A Two-Helix Binder Against the Strands and Loops of GreA

The most distinctive residue of this site is an arginine on a strand. It sits beside an aspartate, with a methionine and a leucine close by, so one small patch offers positive charge, negative charge and grease together. The target is transcription elongation factor GreA from bacteria, which helps stalled RNA polymerase resume by promoting cleavage of the transcript. The binder is a minibinder of 63 residues, two helices joined by a short loop. Every structure and every outcome below was computed, and none was measured.

Target, GreA: MRQGLQIKQPAPILFTQAGYAQLKVKREELLAKREEVLIALQRAREMGDLSENGAYTAARFELGNTDRELRRVEHNLKYGKVIEPTRDGVIGFGSVVTVELKGQEYTYTLVGTEESDPQKNILSLESPIGRALQGKREGEMARVIMPDRELEYQVKKIL

Starting binder: EDEDEDKEDLEPLLILLEIIFFDLKLRMKKDKDGDDDEDYEKEKKKYNKMYEEYQKVLKLLDN

Co-folded model of the target and the binder:
Amino acid sequence: MRQGLQIKQPAPILFTQAGYAQLKVKREELLAKREEVLIALQRAREMGDLSENGAYTAARFELGNTDRELRRVEHNLKYGKVIEPTRDGVIGFGSVVTVELKGQEYTYTLVGTEESDPQKNILSLESPIGRALQGKREGEMARVIMPDRELEYQVKKIL
Amino acid sequence: EDEDEDKEDLEPLLILLEIIFFDLKLRMKKDKDGDDDEDYEKEKKKYNKMYEEYQKVLKLLDN
Repeated sequence: MRQGLQIKQPAPILFTQAGYAQLKVKREELLAKREEVLIALQRAREMGDLSENGAYTAARFELGNTDRELRRVEHNLKYGKVIEPTRDGVIGFGSVVTVELKGQEYTYTLVGTEESDPQKNILSLESPIGRALQGKREGEMARVIMPDRELEYQVKKIL
Repeated sequence: EDEDEDKEDLEPLLILLEIIFFDLKLRMKKDKDGDDDEDYEKEKKKYNKMYEEYQKVLKLLDN
């Protein structure tokens, strides 16, 4: 009975192939930054500093930040699963969708939250836009409810 | 005069800020549920800063 109640592992973290490859790149960048921070930390210690000098304290803080980011990336690499988008004409994970609002087109890539990059229009399916678009087909309207306004997108194309 | 042109130029920016704002909100909820208090507070600061920018753009669009 206890085993049955605890059989739920954390749900796999879904990634596109491109997103998973980016995790590997990010890990290498963080490892390189960590080496730089360790050098800075050692340099501050060698200047005869007690643990309260500003350079030493800043380096310790940066190492902590770098290690937290590295643990997050390594967790995503360990529990991440690459899946391919379904090409059935319905918006879902991995879909690339062009929508129209007020005569302007926007193209979004819909992914999981760990892979989102809103400045590149790569949105989580859990976002308001992602939730409104999921399950839609070309030609359908999607109403997006924002806190301060509503948007109405027409689905123009599903790539 | 210039307001109408600025408002038209601002719509894509407002949408982008809204997208960024909600992405931060999703990440904050995930970090809170995962007991990552330091990541939560870091993202909360970023969220508050971005919310201020969002409000500025929203006021320009509504005027």

The arginine is the target's Arg149, next to Asp148. In the starting model, binder residues Glu11 and Glu18 on helix 1 formed salt bridges with it, and Leu14 packed against it. Farther along helix 1, Ile15 and Ile19 lay on the target's greasy and aromatic strand residues, Phe22 sat against Pro128, Met146 and Pro147, and Asp23 and Arg27 hydrogen-bonded to the target's Ser116. Toward the loop, Lys30 paired with Glu114 and Asp31 with Arg72. Helix 2 contributed less, chiefly Glu38 and Asp39 to Arg68, and Tyr54 and Leu58 at Asp148. Each step below was compared with the parent, the best design up to that point.

Step 1 was Glu18Gln, on helix 1. Predicted affinity for Glu18Gln: a decline from the parent. Glu18 had packed on the target's Met146 and formed a salt bridge with Arg149. The model did not settle on a placement for the changed binder, so its new contacts cannot be read. Glutamine is uncharged and cannot make a salt bridge, which may have counted here. The parent stayed as it was.

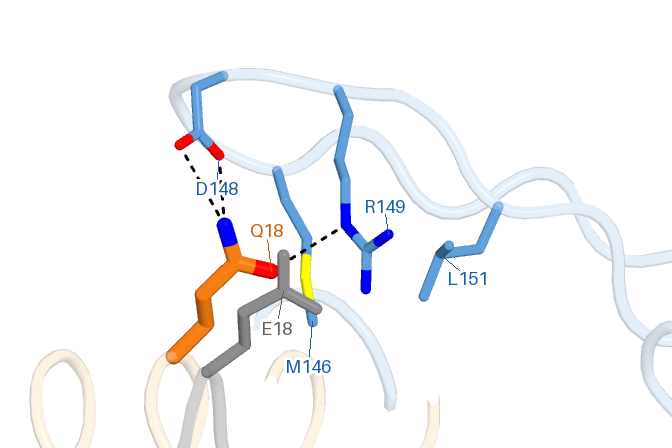
Glu18Gln on the binder, with the old side chain in gray, the new one in orange, and the target's Met146, Asp148, Arg149 and Leu151 in blue. Here and below, any dashes link polar atoms that lie close in one sampled model; the text follows the consensus of the predictions, so the two can differ.

Step 2 was Leu14Glu + Leu16His + Glu38Arg. I'd call this trio a clear loser for binding the target, by prediction. Leu14 had packed on Arg149, Leu16 had only grazed Pro118 and Gln119, and Glu38, on helix 2, had paired with the target's Arg68. Again no trustworthy pose emerged. An arginine at 38 would face Arg68 with like charge, a possible contributor, but the three changes cannot be separated. The parent was kept.

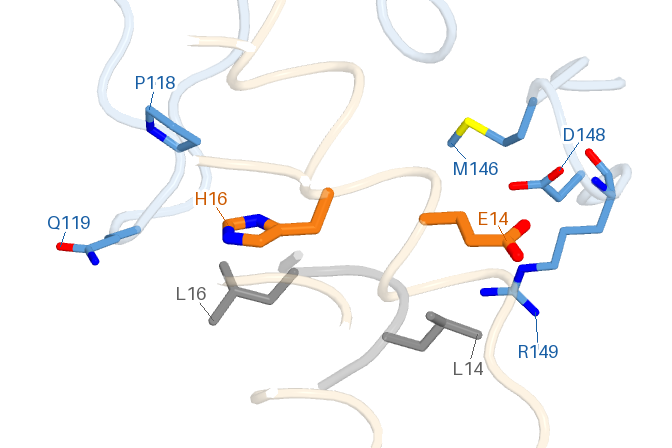
Leu16His and Leu14Glu laid onto the earlier design's pose, near the target's Pro118, Gln119, Met146, Asp148 and Arg149.

Step 3 was Pro12Met + Phe22Val + Tyr54Lys. Summary for the three changes: neutral, as modelled. Met12 packed on the target's Tyr106, which Pro12 had hardly reached. Val22 kept Pro128 and Pro147 but lost Met146. On helix 2, Lys54 replaced tyrosine's hydrogen bond and packing at Asp148 with a salt bridge. Nearby, Leu14 lost its packing on Arg149 while Ile15 gained some there. Gains and losses may simply have balanced. The parent was not replaced.

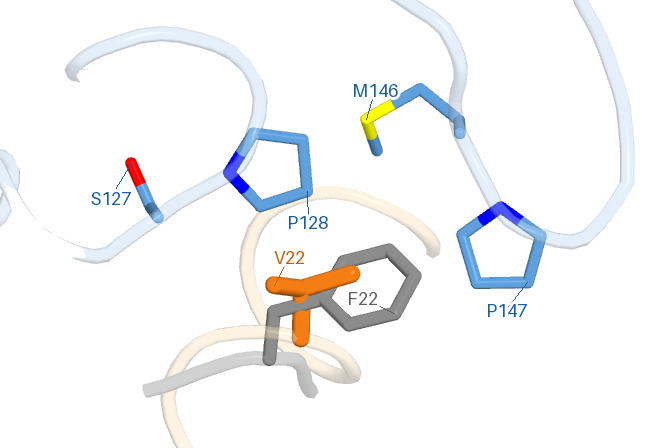
Phe22Val on the binder, beside the target's Ser127, Pro128, Met146 and Pro147.

Step 4 was Ile20Leu + Lys42His + Leu58Asn. Predicted affinity for this set: a decline from the parent. Ile20 had packed on Pro118 and Gln119 and Leu58 on Asp148, while Lys42 had no lasting contact with the target. The changed binder could not be placed reliably. Isoleucine and leucine are alike in size and greasiness, and the known contacts do not explain the result. The parent carried on unchanged.

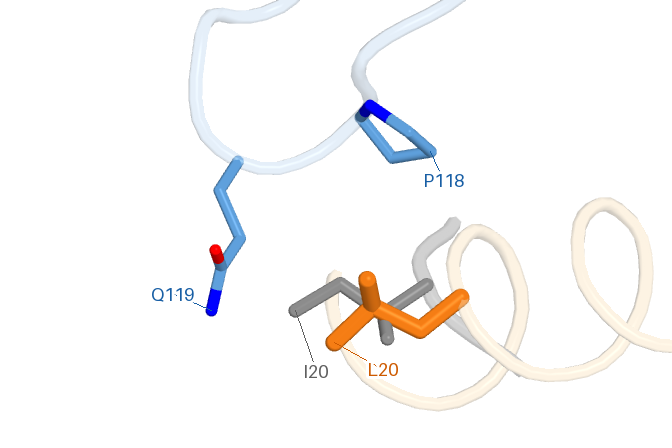
Ile20Leu on the binder, beside the target's Pro118 and Gln119.

Step 5 was Asp35Gly, in the loop between the helices. I'd call Asp35Gly a predicted winner for binding the target. Neither the aspartate nor the glycine held a steady contact with GreA, so the interface does not explain the gain. Glycine is flexible and uncharged, and it may have eased the turn in a strongly acidic stretch. As a lone change it earns the credit itself, and it was carried forward into the new parent.

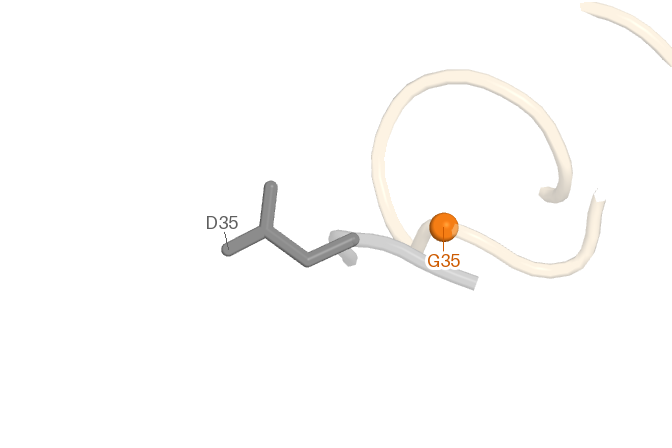
Asp35Gly in the binder's loop, with no target residue close enough to be drawn.

Step 6 was Lys30His, near the end of helix 1. Summary for Lys30His: a neutral change, by prediction. Lys30 had packed on the target's Glu114 and formed a salt bridge with it. His30 instead packed on Thr113 and hydrogen-bonded to Glu126. One polar contact with an acidic residue was exchanged for another, which may be why little changed. The parent kept its lysine.

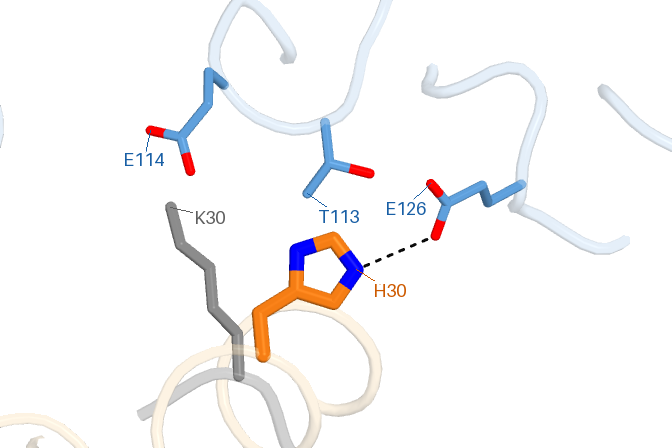
Lys30His on the binder, beside the target's Thr113, Glu114 and Glu126.

Step 7 was Leu16Gln + Lys30Ser + Gly34Phe. Predicted affinity for the trio: an improvement over the parent. Gln16 hydrogen-bonded to the backbone of Pro118, where Leu16 had made only slight contact. Ser30 gave up lysine's salt bridge but hydrogen-bonded to Arg72 and Glu114. Phe34 packed on Arg71, Arg72 and His75, where glycine had no side chain to offer. Gln55 also gained a hydrogen bond to Asp148. The new aromatic surface may have helped, but the credit is shared. All three changes joined the parent.

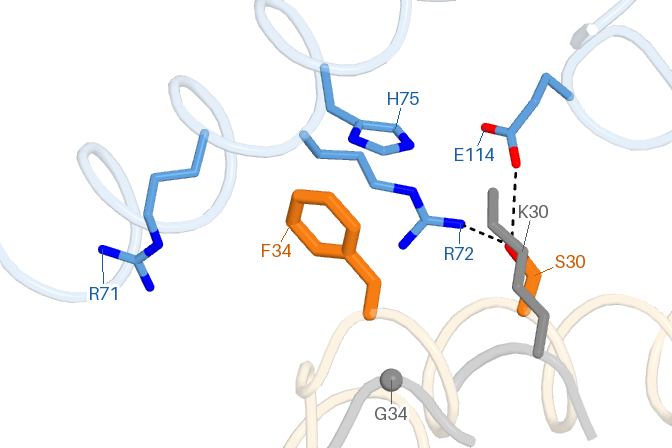
Lys30Ser and Gly34Phe on the binder, near the target's Arg71, Arg72, His75 and Glu114.

Step 8 was Glu11Leu + Phe22Asn + Asp36Gly. I'd call this combination a heavy loser for binding the target, as computed. Glu11 had packed on Leu101 and formed salt bridges with Lys102 and Arg149, and Leu11 kept only the packing. Asn22 held on to Pro128 but lost Met146 and Pro147. Gly36 lost aspartate's salt bridge with Arg72. Losing charge pairs and greasy packing together may explain the size of the drop, though not each change's share. The parent was retained.

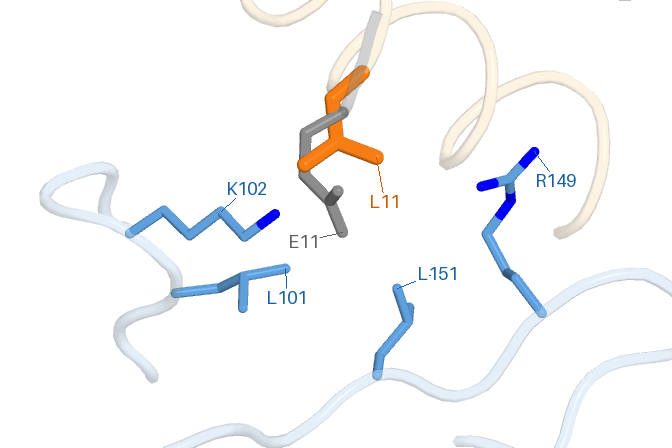
Glu11Leu on the binder, beside the target's Leu101, Lys102, Arg149 and Leu151.

Step 9 was Glu11Asn + Pro12Met + Leu58Gln. Summary for these changes: neutral in the predictions. Asn11 only brushed Arg149 and lost both salt bridges. Met12 packed on Leu101, Lys102, Gln104 and Tyr106, far more than proline had reached. Gln58 lost the contact with Asp148. Ile15 moved from Tyr106 to Leu101 and Arg149, and Gln16 gave up its hydrogen bond at Pro118 to pack on Tyr106. Methionine's greasy reach may have offset the lost charge pairs. The parent stood.

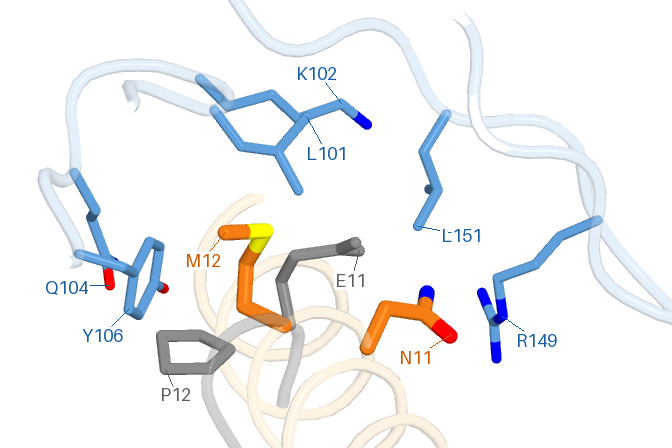
Pro12Met and Glu11Asn on the binder, near the target's Leu101, Lys102, Gln104, Tyr106, Arg149 and Leu151.

Step 10 was Glu18Gln + Ile20Trp + Phe22Leu. Predicted affinity for the three together: an improvement over the parent. Gln18 stayed on Met146 and exchanged the salt bridge for hydrogen bonds to Asp148 and Arg149. Trp20 packed on Pro118 and Gln119 and hydrogen-bonded to the backbone of Pro118 and to Asn121, where Ile20 had barely reached Pro118. Leu22 kept all of phenylalanine's contacts. Gln16 now packed on Tyr106 and bonded to Tyr108, while Glu11 lost its pairing with Arg149. The added polar contacts may have helped. Glu18Gln alone had scored lower in the starting design, so its effect seems to depend on its surroundings. The whole set was carried forward.

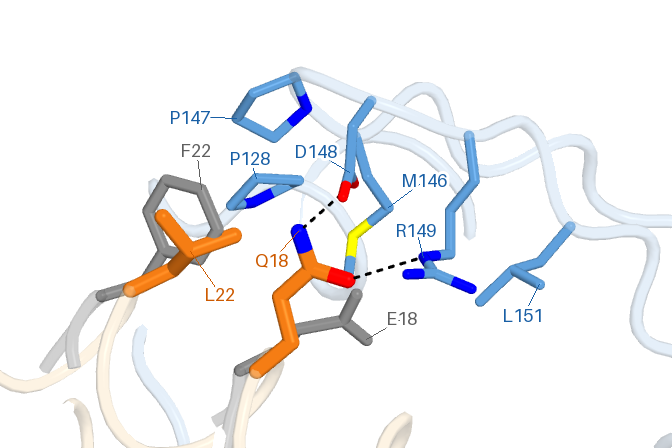
Glu18Gln and Phe22Leu on the binder, near the target's Pro128, Met146, Pro147, Asp148, Arg149 and Leu151.

Step 11 was Ile15His + Leu22Phe + Leu58Met. I'd call the trio a strong loser for binding the target, on the model's evidence. Ile15 had packed on Leu101 and Leu151. His15 packed on Leu101, Tyr106 and Tyr153 and hydrogen-bonded to Tyr108 and Tyr153. Phe22 matched leucine's contacts, and position 58 touched GreA only lightly either way. Gln16, however, lost both tyrosines. A polar histidine in a greasy spot may cost more than its new bonds repay. The parent was unchanged.

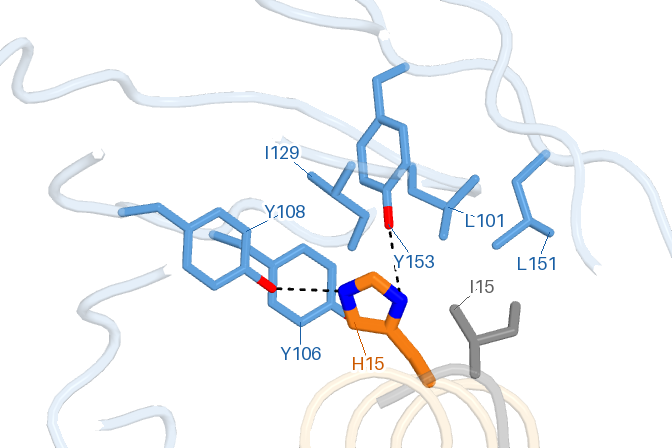
Ile15His on the binder, beside the target's Leu101, Tyr106, Tyr108, Ile129, Leu151 and Tyr153.

Step 12 was Ile15Phe + Ile19Phe + Arg27Ala. Summary for this set: a large predicted setback. Ile15 had covered Leu101 and Leu151, and Ile19 had covered Leu123 and Ile129. Arg27 had packed on Thr113 and hydrogen-bonded to the backbone of Ser116, which alanine cannot do through its side chain. The model found no dependable arrangement. Two bulkier rings may not have fitted where isoleucines did, but the cause cannot be pinned to one position. The parent remained.

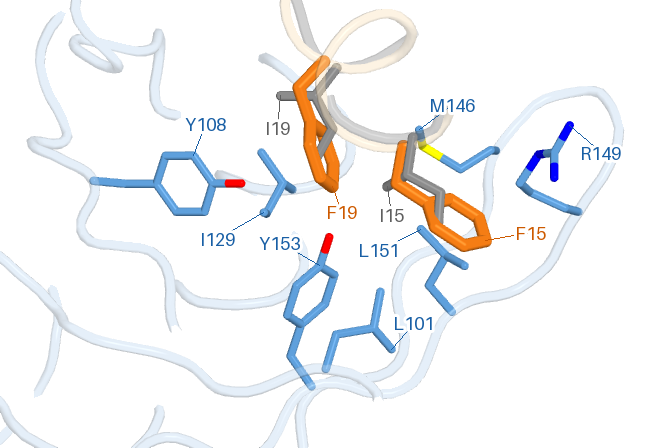
Ile19Phe and Ile15Phe laid onto the earlier design's pose, near the target's Leu101, Tyr108, Ile129, Met146, Arg149, Leu151 and Tyr153.

Step 13 was Ile19Val + Leu22Ile + Asp23Asn. Predicted affinity for these three: a steep decline from the parent. Ile19 had packed on Leu123 and Ile129, and Leu22 on Pro128, Met146 and Pro147. Asp23 had packed on Pro118 and Leu123 and hydrogen-bonded to Ser116 and to the backbone of Ser124. All three replacements were mild, yet no pose could be trusted. Valine is smaller than isoleucine and may have filled its place less well, but that is only a guess. The parent was left alone.

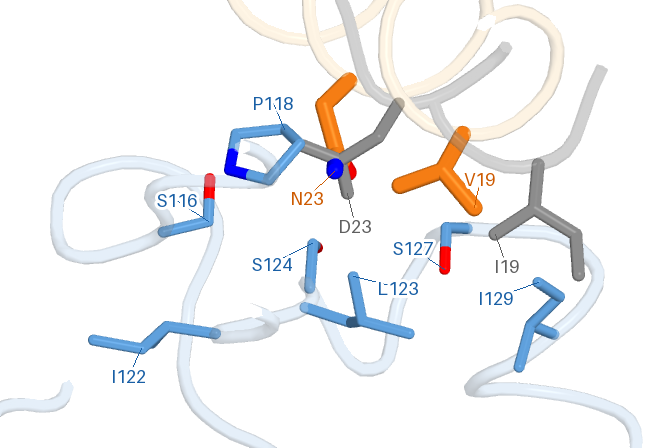
Asp23Asn and Ile19Val on the binder, near the target's Ser116, Pro118, Ile122, Leu123, Ser124, Ser127 and Ile129.

Step 14 was Pro12Leu + Leu24Tyr + Asp39Ala. I'd call the combination a predicted winner for binding the target. Leu12 packed on Leu101 and Lys102 as well as Gln104, the only one of the three that proline had held. Tyr24 kept Pro118, added Gln119 and hydrogen-bonded to it. Position 39 only skimmed Arg72 before and after. Arg27 gained contacts with Ser116 and Pro118, while Glu38 lost its salt bridge with Arg68. The larger surfaces at 12 and 24 may have mattered most, though nothing isolates them. All three changes entered the new parent.

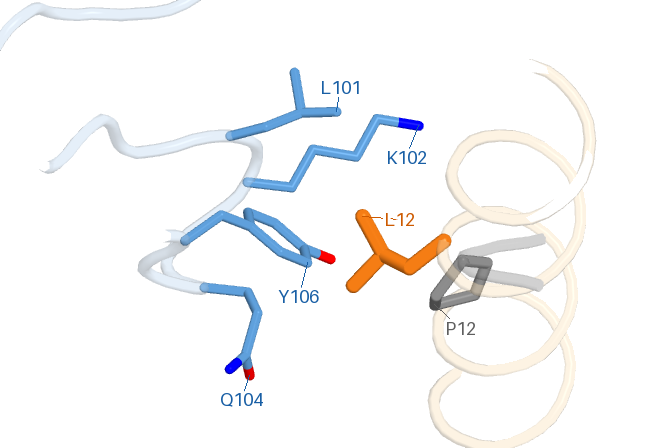
Pro12Leu on the binder, beside the target's Leu101, Lys102, Gln104 and Tyr106.

Step 15 was Glu8Tyr + Asp23Asn + Glu38Arg. Summary for the trio: a neutral change, as predicted. Tyr8 packed on Lys102 and hydrogen-bonded to its backbone, where Glu8 had hardly touched it. Asn23 lost the bond to Ser116 but kept the rest. Glu38 had packed on Asn65 with the like charge of Glu69 nearby. Arg38 kept Asn65 and paired with the target's Glu62, but came close to its Lys33. One charge clash may have replaced another. The parent was kept.

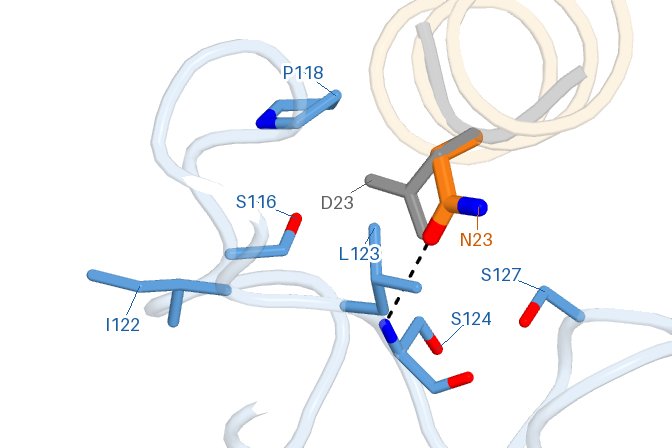
Asp23Asn on the binder, beside the target's Ser116, Pro118, Ile122, Leu123, Ser124 and Ser127.

Step 16 was Lys7Arg + Glu8Tyr + Glu38Arg. Predicted affinity for this set: no departure from the parent. Position 7 had no steady contact with either side chain, and both are positively charged. Tyr8 and Arg38 made the same contacts as in the step before, this time with Asp23 in place, and Asp36 additionally packed on Arg72. The extra contacts at Lys102 and Glu62 brought no visible gain, and the contacts do not say why. The parent held.

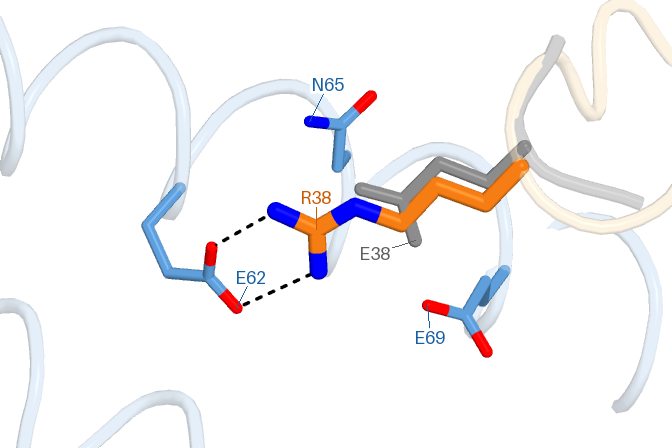
Glu38Arg on the binder, beside the target's Glu62, Asn65 and Glu69.

Step 17 was Gln16Met + Gln18Met + Asp36Ser. I'd call these changes a serious loser for binding the target, according to the model. Gln16 had packed on Tyr106 and hydrogen-bonded to Tyr108 and Asn121, and Met16 held nothing steadily. Met18 packed on Met146 and Arg149 but lost the hydrogen bonds to Asp148 and Arg149. Ser36 lost the salt bridge with Arg72 and merely grazed Arg68. Methionine cannot replace glutamine's hydrogen bonds, a likely part of the loss. The parent was not altered.

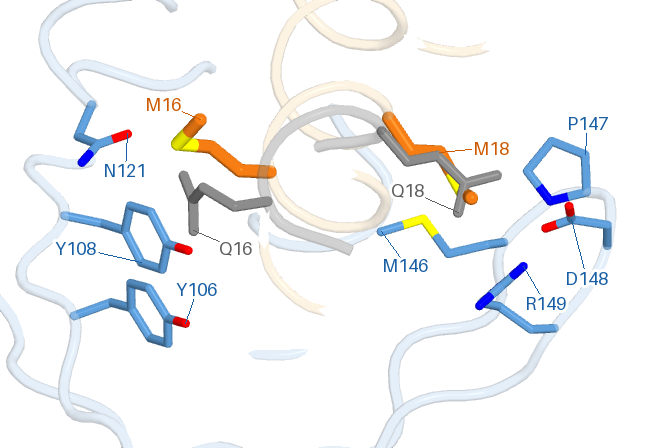
Gln18Met and Gln16Met on the binder, near the target's Tyr106, Tyr108, Asn121, Met146, Pro147, Asp148 and Arg149.

Step 18 was Asp9Arg + Trp20Ile + Asp23Asn. Summary for the three: neutral, by prediction. Position 9 had no steady contact before or after. Ile20 kept Pro118 but lost Gln119 and both of tryptophan's hydrogen bonds. Asn23 this time kept every contact of the aspartate. Tryptophan's extra contacts therefore may not be essential in this parent, although a hidden gain elsewhere cannot be excluded. The parent stayed in place.

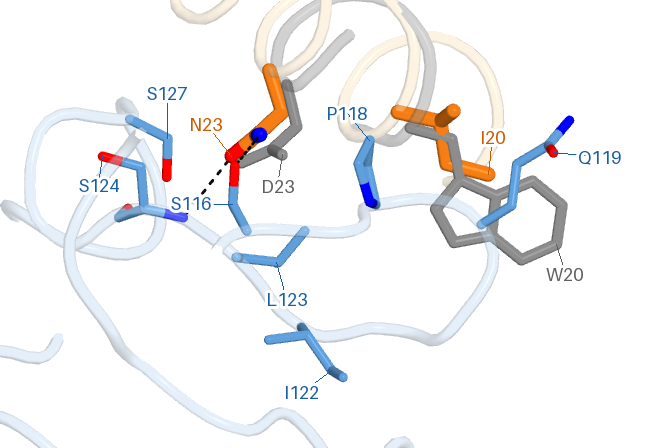
Asp23Asn and Trp20Ile on the binder, near the target's Ser116, Pro118, Gln119, Ile122, Leu123, Ser124 and Ser127.

The best design overall was therefore the parent set at step 14, predicted to bind far better than the starting binder. It also had a confidently modelled interface.

Final binder: EDEDEDKEDLELLLIQLQIWFLDYKLRMKSDKDFGDDEAYEKEKKKYNKMYEEYQKVLKLLDN

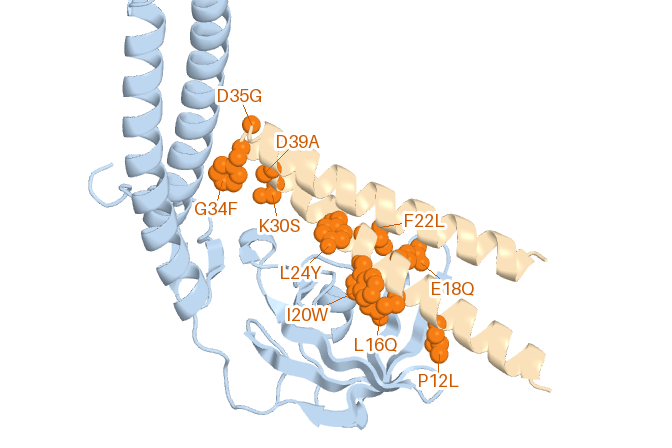
The whole final complex, with the target in pale blue, the binder in pale orange, and the side chains that differ from the start as orange spheres.

What this target wants, as far as the predictions go, is a helix 1 that alternates grease with polar groups. Positions 12, 15, 19 and 22 carry the greasy contacts. They favored leucine at 12, with methionine tolerated, and isoleucine at 15 and 19, where histidine or phenylalanine at 15 and phenylalanine or valine at 19 appeared only in sets that fell sharply. Position 22 accepted phenylalanine, leucine and perhaps valine, while asparagine and isoleucine there came with large losses.

Between these, polar side chains suited the tyrosines and the Asp148 and Arg149 pair: glutamine at 16, and glutamine or glutamate at 18, depending on the surroundings. Methionine at both was part of a large loss. Around Pro118, tyrosine at 24 and arginine at 27 belonged to the best design. Tryptophan at 20 did too, but isoleucine did about as well there later. Position 23 took aspartate or asparagine without clear preference.

Near the loop, the predictions favored phenylalanine at 34 against the target's Arg72 and His75, and aspartate at 36 to pair with Arg72. Glycine and serine at 36 both appeared in sets that lost badly. Glycine at 35 has the firmest support, since it was tested alone. Positions 8 and 38 looked permissive. The main things to avoid are polar groups in the greasy positions, grease in place of the glutamines, and the loss of acidic partners for the target's arginines. Most of these lessons come from changes made together, so each is a lead to test singly.